Student: A histidine sits on a strand at this binding site, among hydrophobic side chains. The target is PTS sugar transporter subunit IIA from Marinilactibacillus: MSDKTFKALLDVELKNRADLIKVLSTYLDLEIQENLDRLLRDREEHGSIEIAEEIILPHFESKMTESQVIIIRPNHKIKWSEKIKEVKLIIVIFLKKNETDTIKRQISQYTRKLADENYLEYLMKTETVDFNN

The starting design is a 68-residue minibinder: SLLNLSYEEAMEYIDGLAEIVRRNGGDASAERAVKIARNMLILSPFFFFDDDDDDDSLFGYIEKKAFR

How does it meet that histidine?

Tutor: The binder's second helix lies across the target's H59 and nearby I51, I93 and A115. The following loop and third helix meet the target helix bearing K104, R105 and R112. Every structure and binding effect here is computed, not measured.

Student: True or false: the binder variant M40T/S57Q would outperform the starting design.

Tutor: False, it is predicted to do far worse, with no reliable placement on the target. Binder M40 rests against target I93, while binder S57 only grazes target R112. Short, polar threonine may fill methionine's space poorly, but the two mutations cannot be judged separately.

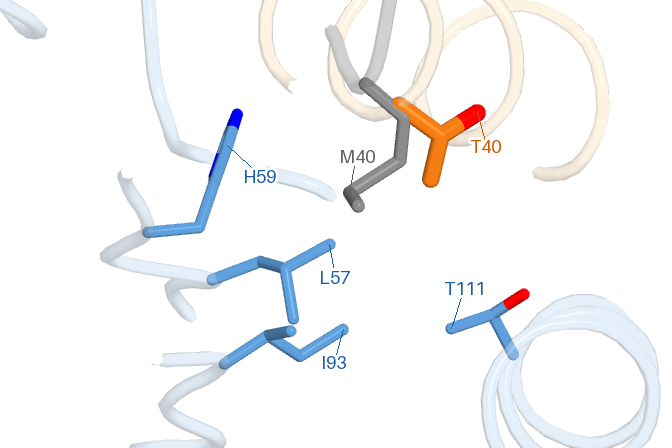
M40T with target L57, H59, I93 and T111, showing the old side chain in gray, the new one in orange and target residues in blue. The close-ups each come from a single predicted structure, whose polar contacts are dashed; a bond that most other predictions lack is treated as absent in the text.

Student: Should K35W go into affinity maturation?

Tutor: Yes, it is predicted to boost binding. The lysine lies against target I51 alone, whereas tryptophan reaches target I49, I51, L57 and H59 as the binder shifts. Its broad ring probably covers this largely hydrophobic patch better. This variant becomes the parent, the design that new mutations build on.

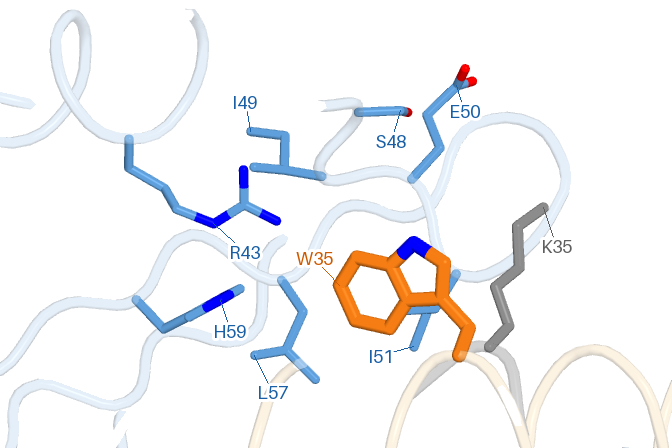
K35W with target I49, I51, L57 and H59.

Student: Is S29A/S57Y predicted to be the better binder?

Tutor: No, far worse, and no convincing complex emerges. Alanine lacks the hydroxyl with which binder S29 can hydrogen-bond to the backbone of target A115, and tyrosine adds bulk to the binder's loop. Either could be responsible.

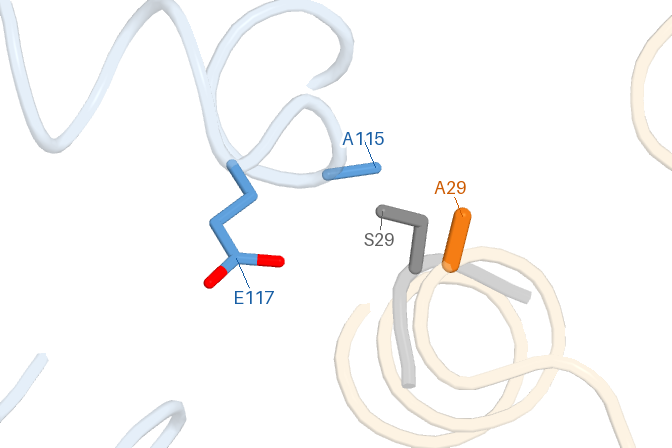
S29A with target A115 and E117.

Student: Describe the binding consequence of N39D/L43K.

Tutor: Decline, predicted to be steep, with the binding mode unresolved. In the parent, N39 hydrogen-bonds to target R43 and H59, and L43 nestles against target F60, E61 and L95. Partly burying two new charges may cost more than any pairing with target R43 or E61 repays.

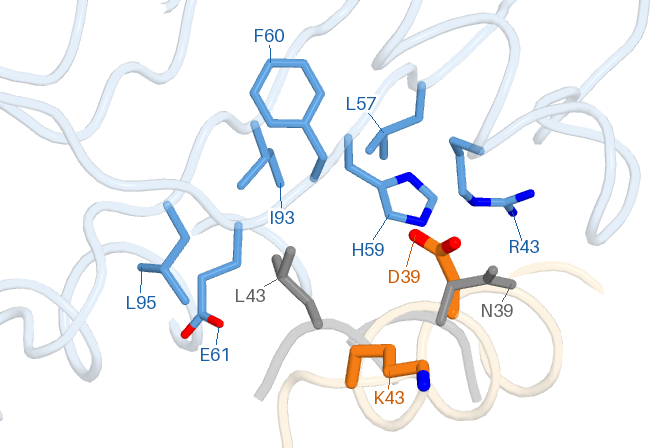
N39D/L43K laid onto the parent's pose, with target R43, H59, F60, E61 and L95.

Student: M40L would impair recognition of the target. True?

Tutor: True, modelled recognition is impaired. Leucine keeps methionine's contact with target T111 but trades target I93 for L57 and H59. The binder shifts, and its W35 leaves target I49 and L57. A branched side chain may fit less easily here than flexible methionine.

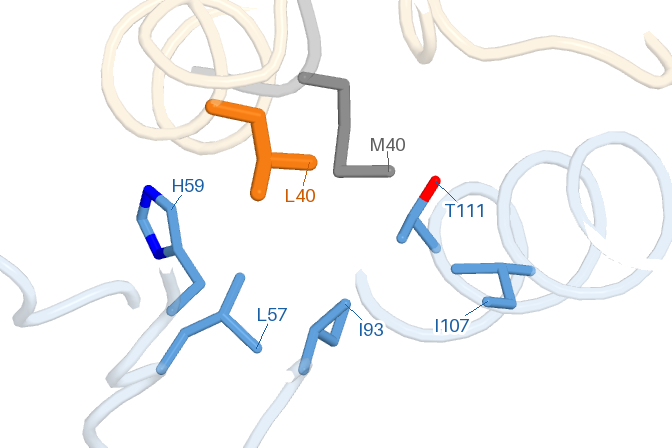
M40L with target L57, H59, I93 and T111.

Student: Does R32V tend to improve or spoil binding?

Tutor: It is expected to spoil it badly, leaving no dependable pose. Binder R32 hydrogen-bonds to the backbone of target I51 and A115, lies against both and target L120, and forms a salt bridge with target E117. Valine has neither the reach nor the charged tip, so this single mutation suggests that the arginine is an anchor.

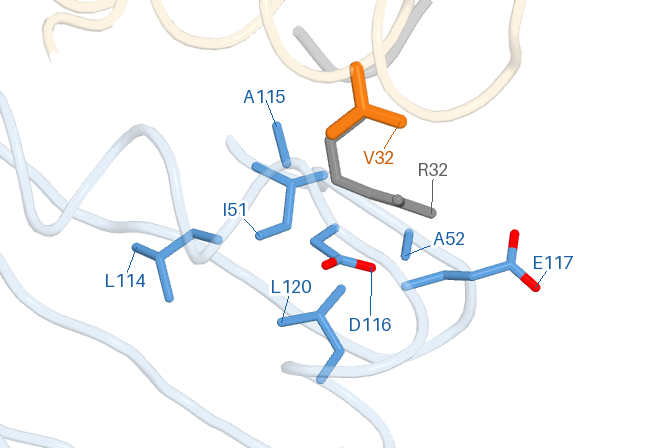
R32V with target I51, A115, E117 and L120.

Student: True or false: A33L/W35R would outperform the parent.

Tutor: False, it falls far behind in the prediction and finds no settled position. Arginine replaces the ring covering target I49, I51, L57 and H59. Binder A33 just brushes target A115, so leucine might also crowd that spot.

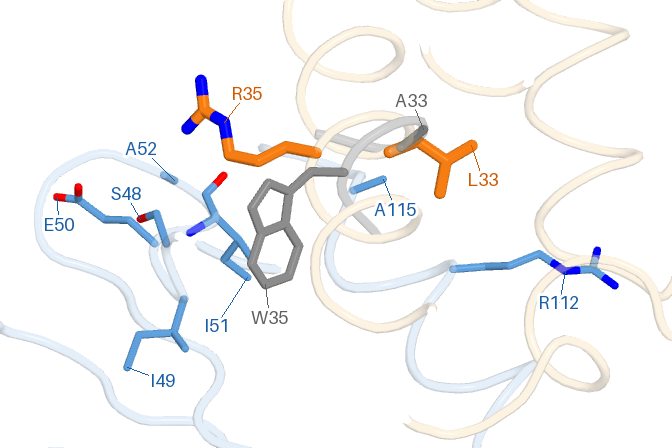
A33L/W35R with target I49, I51, R112 and A115.

Student: Should F46N/D56L be carried forward?

Tutor: Yes, computed binding improves, and this is the new parent. Binder F46 lies against target D101, K104 and R105, whereas asparagine only skims K104. Binder position 56 grazes target R112 before, and Q109 as well afterward. Binder F47 exchanges target L95 and K104 for T111 and a backbone hydrogen bond to S108, while binder M40 exchanges target I93 for H59. The loop may be better seated, though neither mutation can take sole credit.

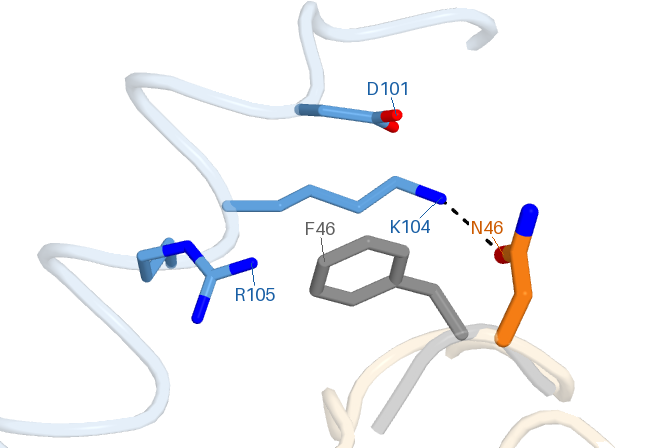
F46N with target D101, K104 and R105.

Student: Is L43A predicted to bind better?

Tutor: No, predicted comparable, so the parent stays. Alanine gives up leucine's packing against target F60, E61 and L95. Meanwhile binder S44 gains a hydrogen bond to target E61 and binder F47 reaches target L95, which may compensate.

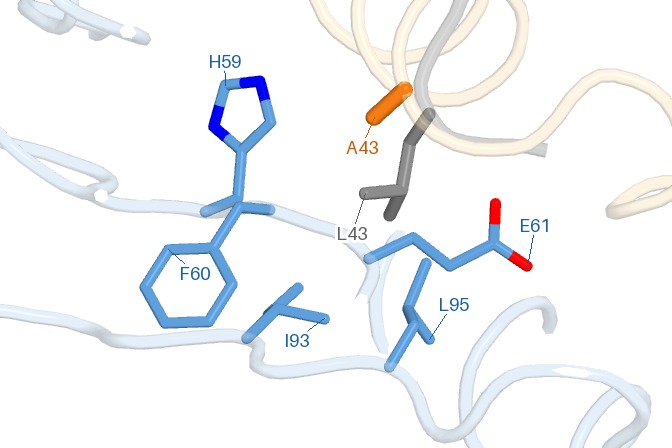
L43A with target H59, F60, E61 and L95.

Student: What verdict describes the effect of N39Y/Y61I?

Tutor: Decline, a large one by the prediction, with no trustworthy placement. Binder N39 hydrogen-bonds to target R43 and sits against target H59, where tyrosine may be too big. Isoleucine also removes the binder ring resting on target R112, so the cause is ambiguous.

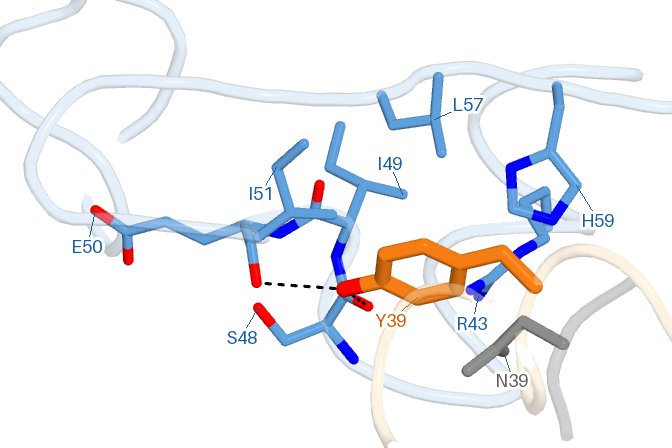
N39Y with target R43, I51, L57 and H59.

Student: F47N would impair recognition. True?

Tutor: True, predicted recognition weakens. Binder F47 presses against target I107, S108 and T111, while asparagine merely brushes target K104. Binder F49 also loses target D101 and R105, suggesting that the ring at binder position 47 helps hold the loop in place.

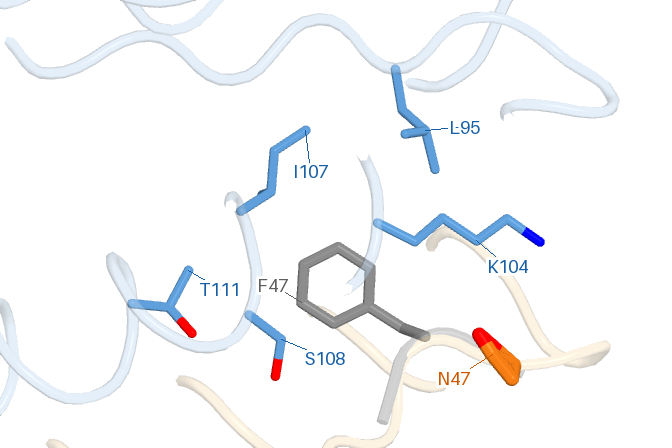
F47N with target K104, I107, S108 and T111.

Student: Does S57N tend to help or harm binding?

Tutor: It seems to do neither in the model, and the parent is kept. Both small polar side chains make only glancing contact with target R112. The backbone of binder D55 gains a hydrogen bond to that arginine, without evident benefit.

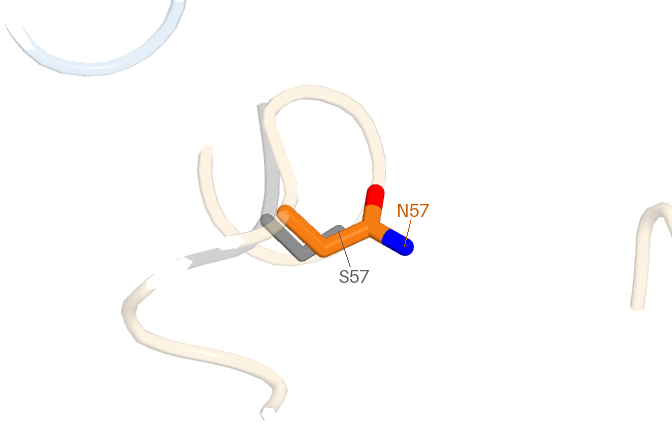
S57N, with no target residue close enough to draw.

Student: True or false: F59I would outperform the parent.

Tutor: True, it is predicted to outperform it and becomes the parent. Neither phenylalanine nor isoleucine at this position in the binder's third helix touches the target consistently, so the contacts do not explain the gain.

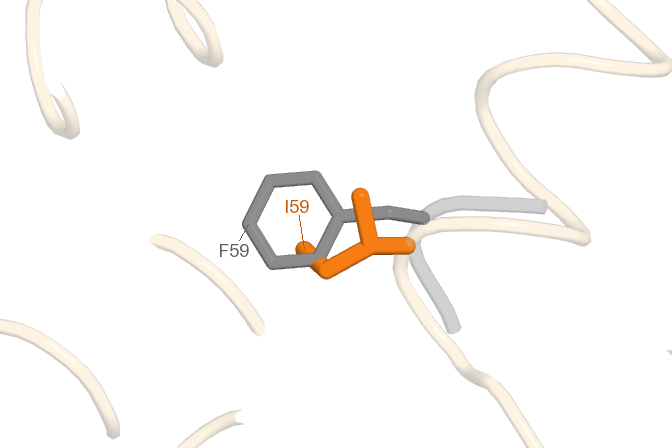
F59I, with no target residue close enough to draw.

Student: Should F47L go into affinity maturation?

Tutor: No, it is predicted to undermine binding severely. Leucine keeps target I107 but meets target L95 and K104 in place of S108 and T111, losing the backbone hydrogen bond to S108. Binder L43 also loses target E61 and L95. Hydrophobicity alone apparently cannot replace the ring's size and shape.

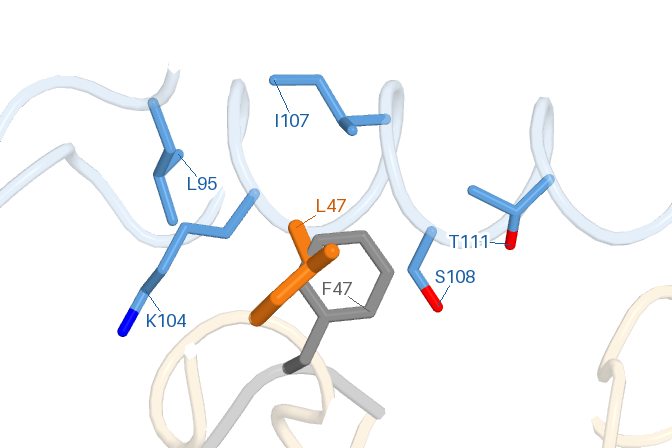
F47L with target L95, K104, I107, S108 and T111.

Student: Is L58R predicted to be the better binder?

Tutor: No, predicted far worse. Like leucine, the arginine lies against target R112, and it adds hydrogen bonds to target T111 and the backbone of target S108. However, it puts a positive charge beside target R112, and binder F47 loses its hydrogen bond to target S108 and its packing against T111. Repulsion and a disturbed loop probably outweigh the new bonds.

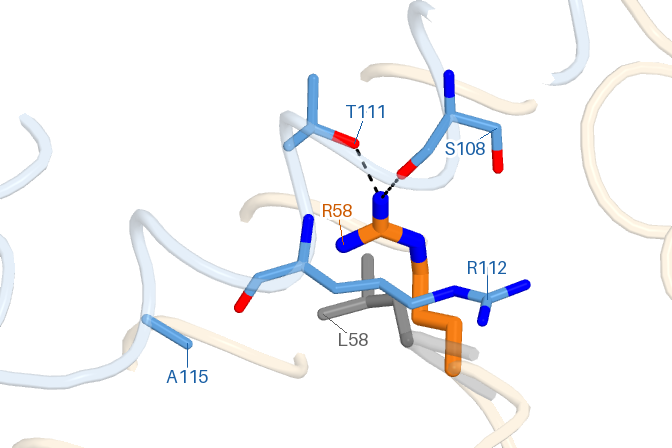
L58R with target S108, T111, R112 and A115.

Student: Sum up the effect of F47P.

Tutor: Decline, computed to be large. Proline only grazes target S108, where phenylalanine also covers target I107 and T111. Further along the loop, binder F49, D51 and D52 lose contacts with target D101, R105 and Q109, respectively. Proline's constrained backbone may compound the loss of the aromatic ring.

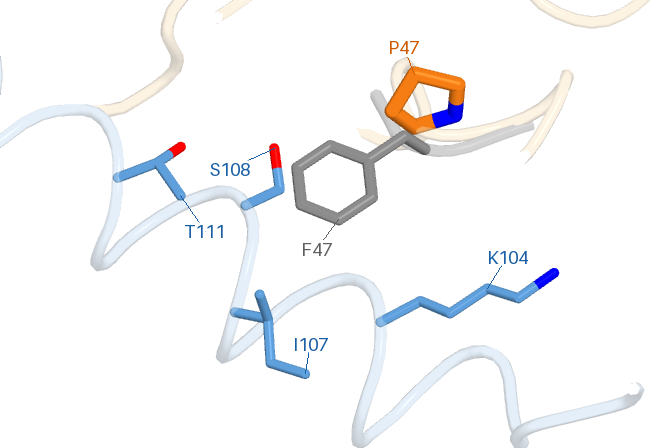
F47P with target K104, I107, S108 and T111.

Student: I36T/L56I would impair recognition. True?

Tutor: True, the predicted impairment is severe, with no credible bound arrangement. Binder I36 fits against target T111, L114 and A115, and binder L56 against target Q109. Threonine's hydroxyl may suit the mostly nonpolar patch poorly, though the loop mutation could contribute.

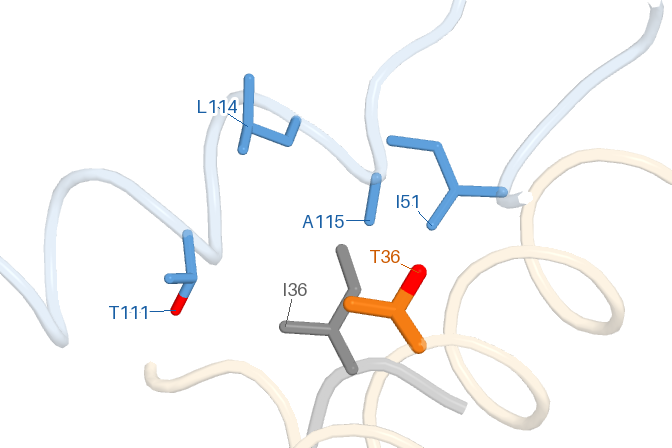
I36T with target I51, T111, L114 and A115.

Student: Which design comes out best overall?

Tutor: K35W/F46N/D56L/F59I, which has a confidently modelled interface and is predicted to bind far better than the start: SLLNLSYEEAMEYIDGLAEIVRRNGGDASAERAVWIARNMLILSPNFFFDDDDDDLSLIGYIEKKAFR

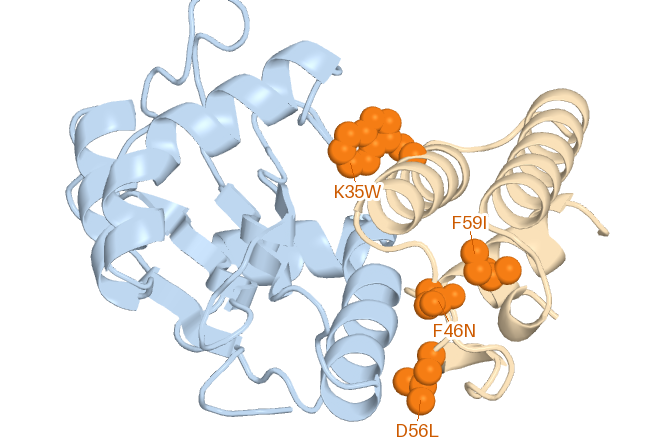
The whole final complex, with the target in pale blue, the binder in pale orange and side chains that differ from the start as orange spheres.

Student: What does this target want from a binder?

Tutor: On the binder's second helix, the predictions favor arginine at 32 to reach the target's backbone and E117, tryptophan at 35 over target I49, I51 and L57, and flexible methionine at 40. Keeping the binder's small polar S29 and N39 and hydrophobic I36 looks prudent, although that evidence comes from paired mutations. Binder position 43 tolerates alanine.

In the binder's loop, they favor phenylalanine at 47 against target I107, S108 and T111, with N46 and L56 as a pair. The binder's acidic D51 and D52 complement target R105, though neither is varied, and its I59 helps for reasons the contacts leave open. The predictions argue against cutting binder R32 down to valine, swapping binder F47 for asparagine, leucine or proline, or placing a positive charge at binder position 58 beside target R112.